# Mutating a nanobody against a HEAT repeat protein

The target is a HEAT repeat domain-containing protein from a Cloacimonadota bacterium, possibly a single domain of it: MKKDIKEEFIHLSLRYIDGIKNGPLSRSNAACKKLRQICKVKCESDDKGHKFFSELIAHDEPAVRLWAATFLYLSDPIAATAEFQALEKLRVSHVSAFAFGSLLDIKNGNYKIIFD

The starting binder is a 117-residue nanobody: EVQLVESGGGLVQPGGSLRLSCVGSGRTVSKYSMGWYRQAPGQEPEFLARISWNGIIHYADSVKGRFTISRDLAKSTVYLQMDYLKPEDTAVYYCNAIRTSYPEQAWGQGTQVTVSS

Predicted structure:
């Protein structure tokens, strides 16, 4: 990529939440699609994105932490699960709902990431 | 490529009822956790109800007993039956689809519900 992928991840996560708060919701839908695309590259790397997502899981914005935890699960399921638990407790409706769904999938042994 | 289209909004008097529909593309309703949210101007979206892909239902306390979520898998449609409507229910109502394993979240464009005398 021609620009910093970490900054692109953060930008897309912020664009996701901006679309929810200020509209249009199509902006959020497009951001989710692009996040999946760039995160596939990181998840296919030698460390499954561990360093990349571990640095992002500490970000101040819940939307950034949500997407980081989602993909961190492949390399560090304990840290990802802990972050989903923290996000669920914040009661930020869209972030918390997704985190709750992820925790439910983890509890039932059904958590997997599918890139196509 | 999840696409969601809400319908069924409109103007209704207090105490009245409406049924909202959300048509999802393909087999979205059977593969995704489907939810309803509403947003009044200048506010964050409020969660109302969710039906998980396997049929488990959750409601927000603010609407429990008045709103009912259901689905028709053959029609790829999720419904929100809204009874005993109040002026406070006035908002744009959105359908949402989440599939955590793909990680995907998509939103419809919304349908306006106005509860007024």
């Amino acid at each position: 990529m021609k620009k910093d992928i970490k900054e692109e991840f953060i930008h897309l996560s912020l664009r996701y939440i901006d679309g929810i708060k200020n509209g249009p919701l199509s902006r959020s839908n497009a951001a989710c699609k692009k996040l999946r695309q760039i995160c596939k590259v990181k998840c296919e790397s030698d460390d499954k994105g561990h360093k990349f997502f571990s640095e992002l899981i500490a970000h101040d914005e819940p939307a950034v932490r949500l997407w980081a935890a989602t993909f961190l699960y492949l390399s560090d399921p304990i840290a990802a699960t802990a972050e989903f638990q923290a996000l669920e407790k914040l009661r930020v409706s869209h972030v918390s709902a997704f985190a709750f769904g992820s925790l439910l999938d983890i509890k039932n042994g059904n958590y997997k990431i599918i890139f196509d | 490529e999840v696409q969601l289209v809400e319908s069924g909004g409109g103007l209704v008097q207090p105490g009245g009822s409406l049924r909202l529909s959300c048509v999802g593309s393909g087999r979205t309703v059977s593969k995704y956790s489907m939810g309803w949210y509403r947003q009044a101007p200048g506010q964050e979206p409020e969660f109302l109800a969710r039906i998980s892909w396997n049929g488990i239902i959750h409601y927000a306390d603010s609407v429990k007993g008045r709103f009912t979520i259901s689905r028709d898998l053959a029609k790829s449609t999720v419904y929100l039956q809204m009874d005993y409507l109040k002026p406070e229910d006035t908002a744009v109502y959105y359908c949402n689809a989440i599939r955590t394993s793909y990680p995907e979240q998509a939103w419809g464009q919304g349908t306006q519900v106005t509860v007024s005398s």

The site is mostly helical. It includes the target's aromatic Y16, W67, F71, H94, F98 and F100, and a C-terminal loop from N110 to D116. The nanobody meets it with CDR3, CDR2 and several framework residues. Numbering is sequential along each chain and follows no antibody scheme, and every mutation is in the binder. All structures and binding effects here come from a prediction model, and none is measured.

## Round 1: S101L+Y102M

The short version for S101L+Y102M: likely worse binding. In the starting CDR3, S101 rests against target K112 and shares a backbone hydrogen bond with target I114, while Y102 touches target R36, I114 and F115. The mutant has no reliable pose, so neither substitution can be singled out. The starting design remains the running best.

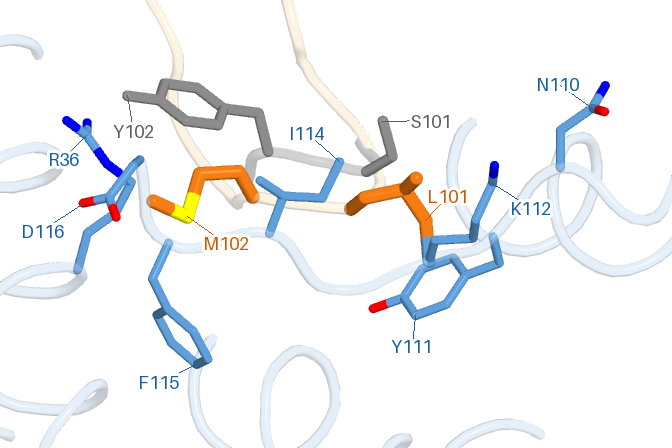
S101L+Y102M near target R36, K112, I114 and F115, with old side chains in gray, new ones in orange and target residues in blue. Throughout, dashed lines are the polar contacts of just the one model drawn; the text counts only contacts that most of the models share.

## Round 2: S101N+Y102K

S101N+Y102K is classed as affinity-reducing in the prediction. The model again cannot place the binder with confidence. A lysine near target R36 and K112 might be repelled, but no contacts are available to support this. Both mutations are dropped.

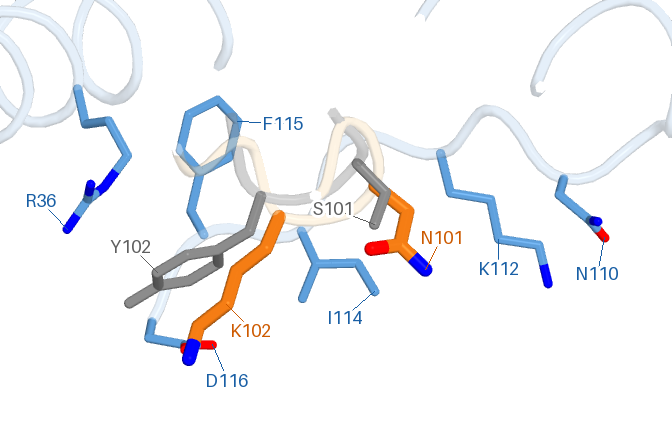
S101N+Y102K beside target R36, K112, I114 and F115.

## Round 3: Y102L+Q105E

Per the model, Y102L+Q105E probably leaves recognition of the target intact. Of the tyrosine's partners, L102 keeps only target I114. Further along CDR3, E105 retains the glutamine's hydrogen bond to target Y16 and adds one to target H94, but leaves target C32. Gains and losses may cancel, and the running best is unchanged.

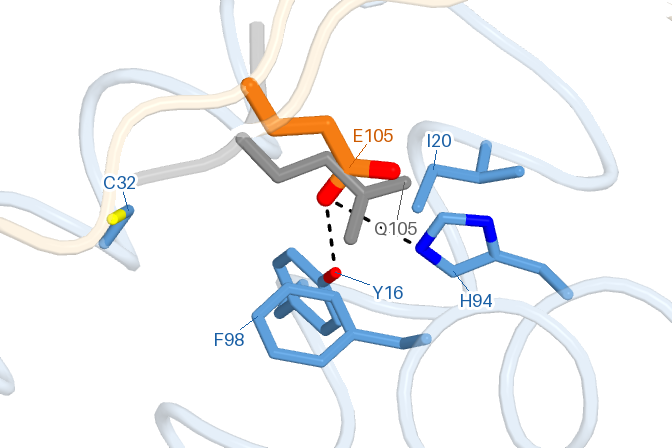
Q105E among target Y16, C32, H94 and F98.

## Round 4: T100Q

The model suggests that T100Q leaves affinity about where it was. In CDR3, T100 lies against target F98 and hydrogen-bonds to target D105. The longer glutamine gives up both interactions and simply touches target G101 and D105. A new hydrogen bond from binder Y102 to target R36 may compensate. The threonine stays.

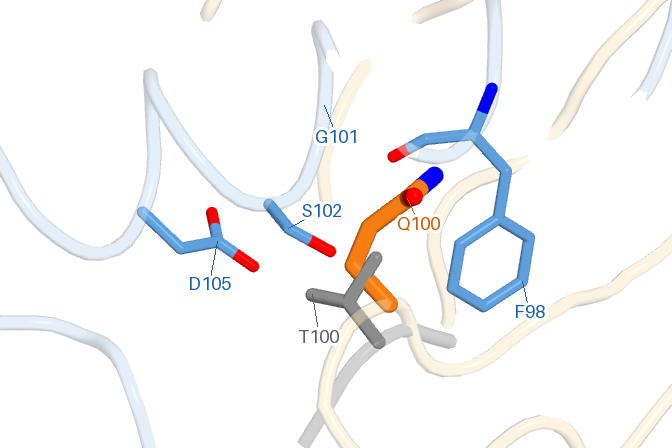
T100Q with target F98, G101, S102 and D105.

## Round 5: Y102I

Y102I is worth a look, because it improves predicted binding. The tyrosine's contacts with target R36, I114 and F115 give way to isoleucine contacts with target W67, F71 and I113. A compact, branched hydrocarbon plausibly nestles better among these nonpolar groups. The changes spread further: binder N54 and R99 gain hydrogen bonds to the target's C-terminal loop, while binder T100 loses its bond to target D105. This becomes the running best.

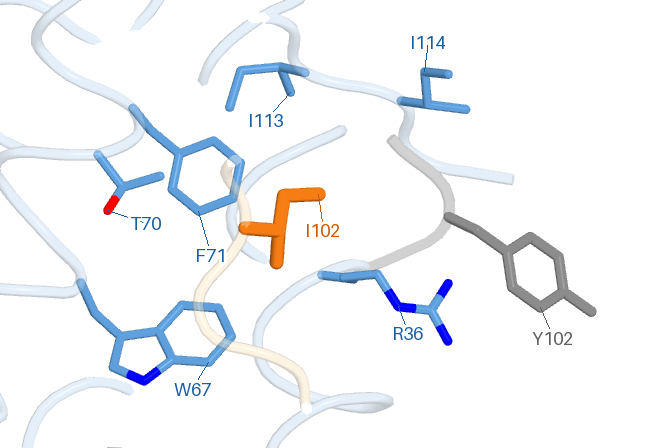
Y102I with target R36, W67, F71, I113 and I114, the old binder overlaid on the new pose.

## Round 6: P103F

For P103F, the short version is likely worse binding. In the running best, this CDR3 proline sits among target Y16, L66, W67, T70 and F98, and its backbone hydrogen-bonds to that Y16. A phenyl ring looks chemically suited to such neighbours, yet no dependable pose emerges to explain the loss. The mutation is not kept.

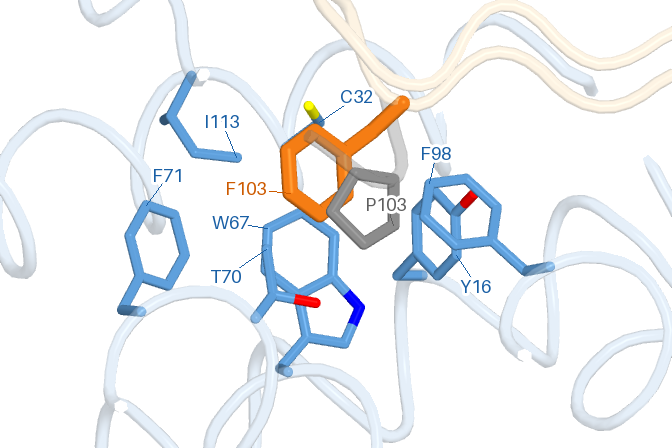
P103F near target Y16, W67, T70, F71 and F98.

## Round 7: P103F+Q105E

The prediction classes P103F+Q105E as strongly affinity-enhancing. F103 keeps the proline's nonpolar partners and adds target F71, although the backbone bond to target Y16 goes. E105 hydrogen-bonds to target Y16 and H94, as Q105 does in the design it replaces. Binder R99 also forms a salt bridge with target D116.

Only E105 separates this design from round 6, so the phenylalanine apparently depends on it. The carboxylate may be a firmer hydrogen-bond acceptor that holds the loop in place while the ring settles into the aromatic pocket. Both mutations join the running best.

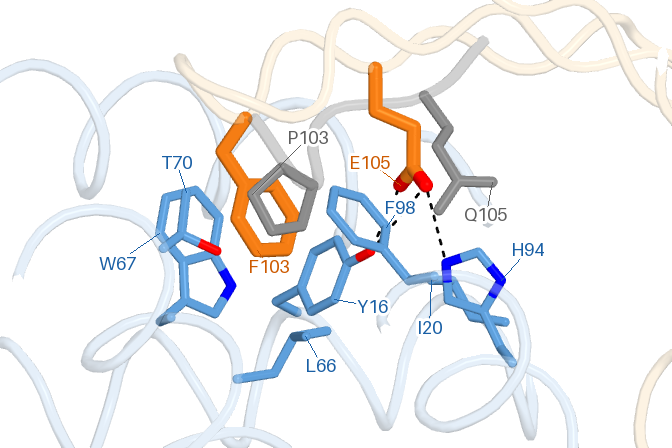
P103F+Q105E among target Y16, L66, W67, T70, H94 and F98.

## Round 8: T100N+E105F

According to the model, T100N+E105F probably impairs recognition severely. N100 hydrogen-bonds to target S102, but loses the threonine's packing against target F98 and its bond to target D105. F105 touches target C32, W67 and F98, yet its side chain cannot hydrogen-bond to target Y16 or H94. The added nonpolar contact seems a poor trade for these polar anchors, though the two mutations' shares are unknown. Neither is kept.

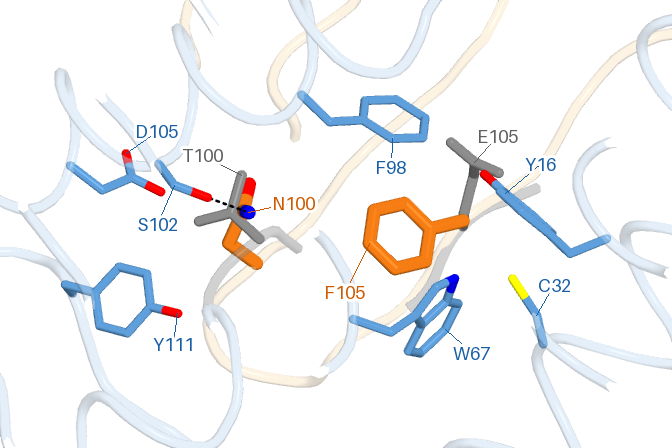
T100N+E105F with target Y16, C32, W67, F98, S102 and D105.

## Round 9: H58Y

The model suggests that affinity is about the same after H58Y. In CDR2, histidine already rests on target F100, and tyrosine keeps that contact while reaching target L104. Either ring seems adequate here, and the extra contact brings no clear benefit. The running best retains H58.

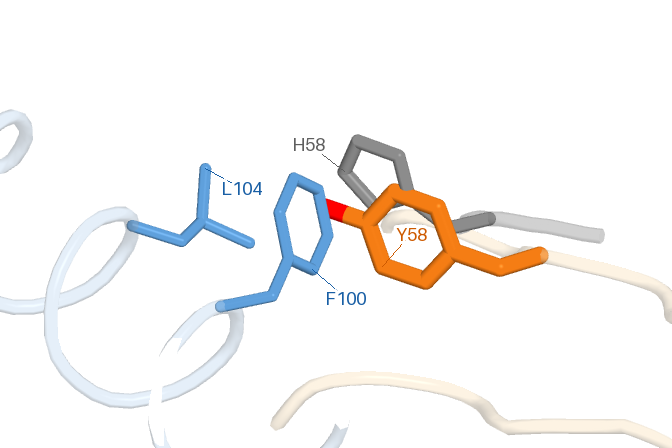
H58Y against target F100 and L104.

## Round 10: F103P

F103P is of interest because it sharply weakens predicted binding. The restored proline touches target W67, T70 and F71, but misses target Y16, L66 and F98. Binder I102 also loses target I113 and F115. Since E105 is still present, glutamate alone does not account for the gain in round 7; the pocket appears to need the large ring as well. F103 stays.

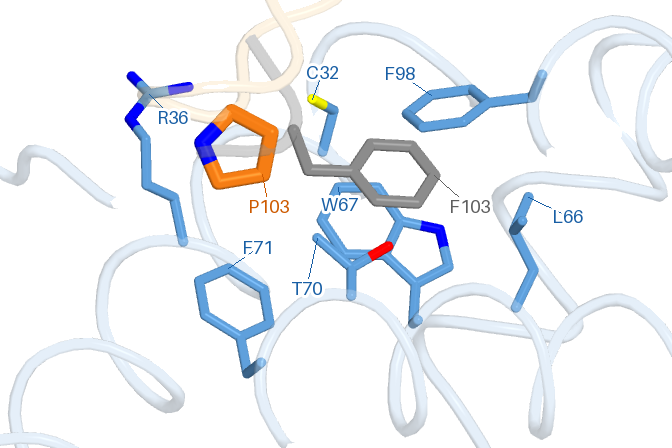
F103P among target L66, W67, T70, F71 and F98.

## Round 11: F103Y

In short, F103Y likely binds far worse. Tyrosine adds only a hydroxyl to the ring lodged among target L66, W67, F71 and F98, yet the model no longer finds a trustworthy pose. The hydroxyl may lack room or a hydrogen-bond partner there, though this remains a guess. The running best is unchanged.

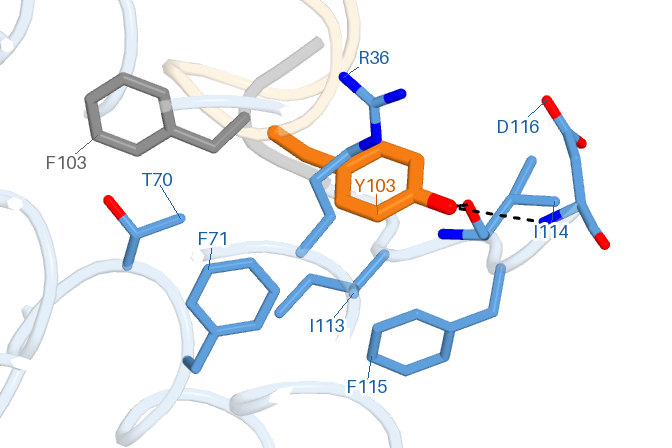
F103Y with target T70, F71, I113, I114 and F115.

## Round 12: S52T+S101L

S52T+S101L falls in the predicted affinity-reducing class. In CDR2, T52 only grazes target L104, as serine does. S101 in the running best touches target Y111, K112 and I113 and hydrogen-bonds to the K112 backbone, whereas L101 keeps only Y111. Binder I102 loses target I113 and F115 too. Leucine may be too bulky this close to the target loop, but it is not tested alone. Both mutations are dropped.

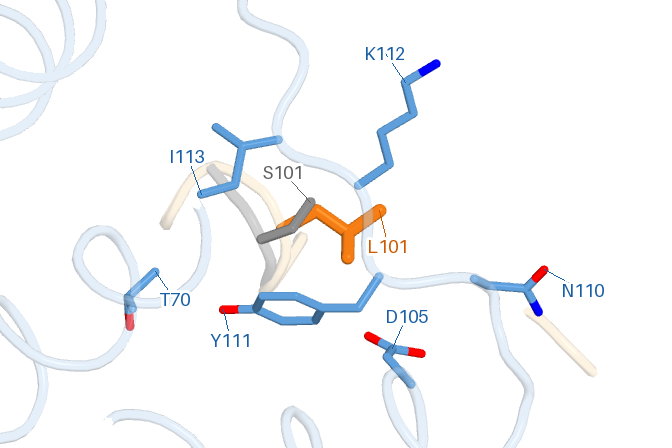
S101L beside target Y111, K112 and I113.

## Round 13: F103T

Per the model, F103T probably impairs recognition by a wide margin. Threonine keeps only target F71 from the aromatic pocket, turning instead to target I113 and a hydrogen bond with the target I114 backbone. The salt bridge from binder R99 to target D116 also breaks. A small polar residue presumably leaves the pocket underfilled, and F103 is retained.

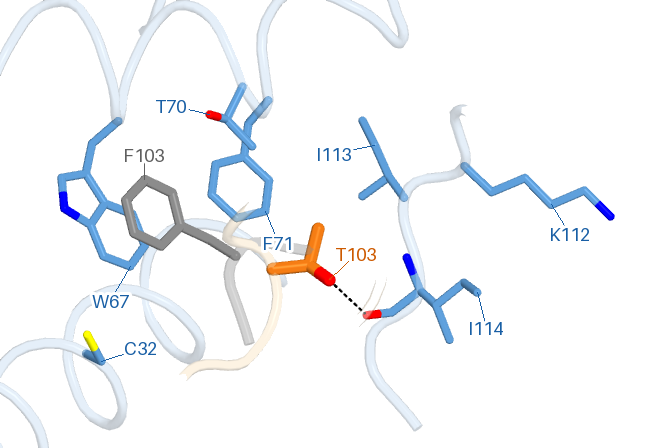
F103T near target W67, T70, F71, I113 and I114.

## Round 14: S52W+S101A

The model suggests that S52W+S101A leaves affinity much higher than before. Where S52 only brushes target L104, tryptophan lies across target A97, F100 and G101. The small alanine and glycine of that helix plausibly leave room for a broad indole next to the phenyl ring. A101 stays against target Y111 and K112 without the serine's hydrogen bond, and binder E1 gains a salt bridge to target R36.

The tryptophan offers the more obvious explanation, but no variant separates the two mutations. Both enter the running best.

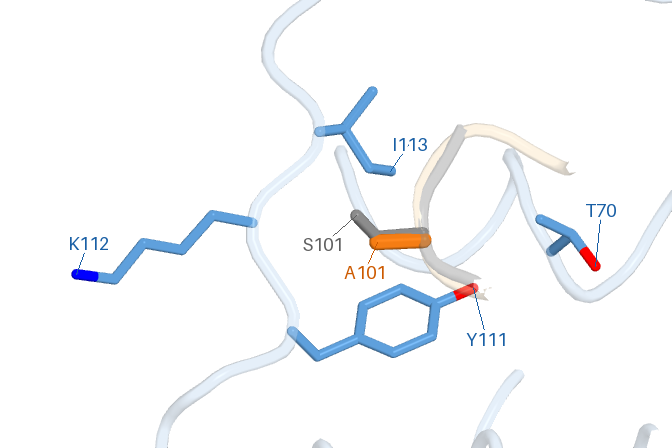
S101A beside target Y111, K112 and I113.

## Round 15: I102L

I102L merits a look because it hardly moves predicted binding. In the running best, I102 touches target I113 and I114, and leucine keeps both while adding target F115. Binder R99 loses its salt bridge to target D116, but binder E104 also ends its unfavorable approach to that same aspartate. The two isomers seem interchangeable here, and I102 stays.

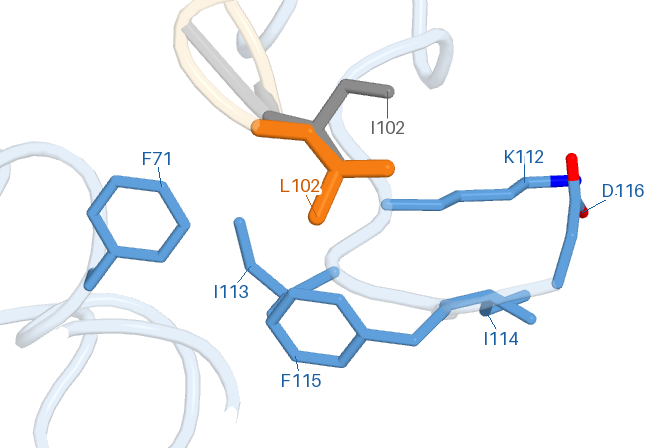
I102L with target I113, I114, F115 and D116.

## Round 16: N54D+I102W

The short version for N54D+I102W: likely much worse binding. D54 in CDR2 remains at the edge of the interface, skimming target L104 and N108. W102 keeps target I113 and I114 and adds target C43, F71 and F115. Meanwhile, binder framework residues Y37, Q39 and P45 lose contacts with target L25 or N22. The large indole may lever the nanobody out of position, although the new charge could also contribute. Neither mutation is kept.

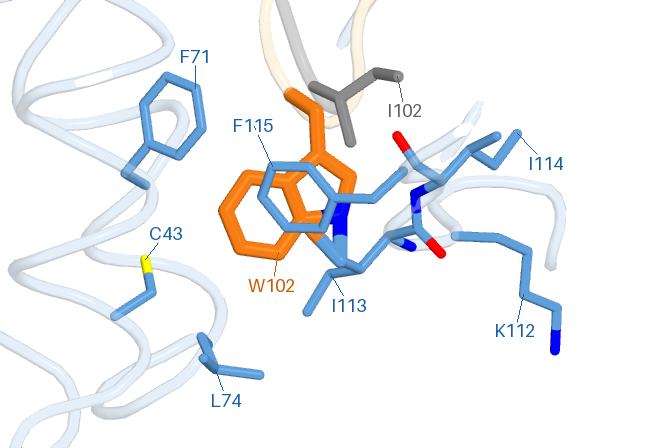
I102W among target C43, F71, I113, I114 and F115.

## Round 17: E105R

E105R is classed by the model as strongly affinity-reducing. Glutamate accepts hydrogen bonds from target Y16 and H94, whereas arginine is longer, positively charged and a donor. That mismatch is a plausible cause, but the mutant has no credible pose in which to check it. E105 stays.

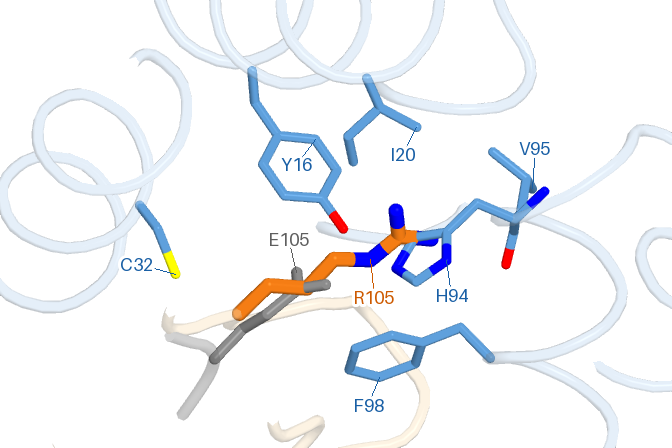
E105R near target Y16, I20, H94 and F98, with the variant overlaid on the earlier design's pose.

## The overall best and what the target wants

The best design comes from round 14 and carries S52W+S101A+Y102I+P103F+Q105E. Its modelled interface is confident, and it is predicted to bind far better than the start.

Its sequence is: EVQLVESGGGLVQPGGSLRLSCVGSGRTVSKYSMGWYRQAPGQEPEFLARIWWNGIIHYADSVKGRFTISRDLAKSTVYLQMDYLKPEDTAVYYCNAIRTAIFEEAWGQGTQVTVSS

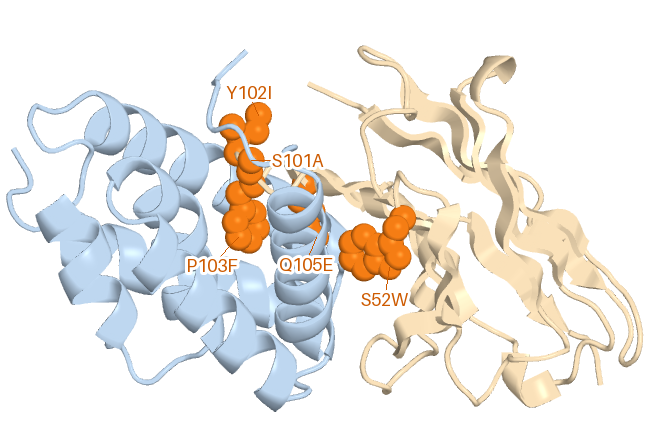
The whole final complex, with the target in pale blue, the binder in pale orange and the side chains that differ from the start as orange spheres.

Above all, the predictions favor two CDR3 residues working together. Binder position 103 needs phenylalanine in the pocket formed by target Y16, L66, W67, T70, F71 and F98. Binder position 105 needs glutamate, hydrogen-bonded to target Y16 and H94.

Along the target's C-terminal loop, they favor a medium aliphatic residue, isoleucine or leucine, at binder position 102 and a small one at 101. In CDR2, they favor tryptophan at 52 over target A97, F100 and G101, tested only together with alanine at 101. Binder position 58 accepts histidine or tyrosine. Around this core, binder T100 and W53 hydrogen-bond to target D105, and the framework's Y37, P45, Y94 and W107 gather on target L25, though those framework residues are never varied.

The predictions argue against proline, threonine or tyrosine at binder position 103, and against glutamine or arginine at 105 once F103 is present. Leucine at 101, tryptophan at 102 and phenylalanine at 105 are also suspect, but appear only in double mutants. Extra contacts do not reliably improve predicted binding, particularly when existing hydrogen bonds or framework packing are lost along the way.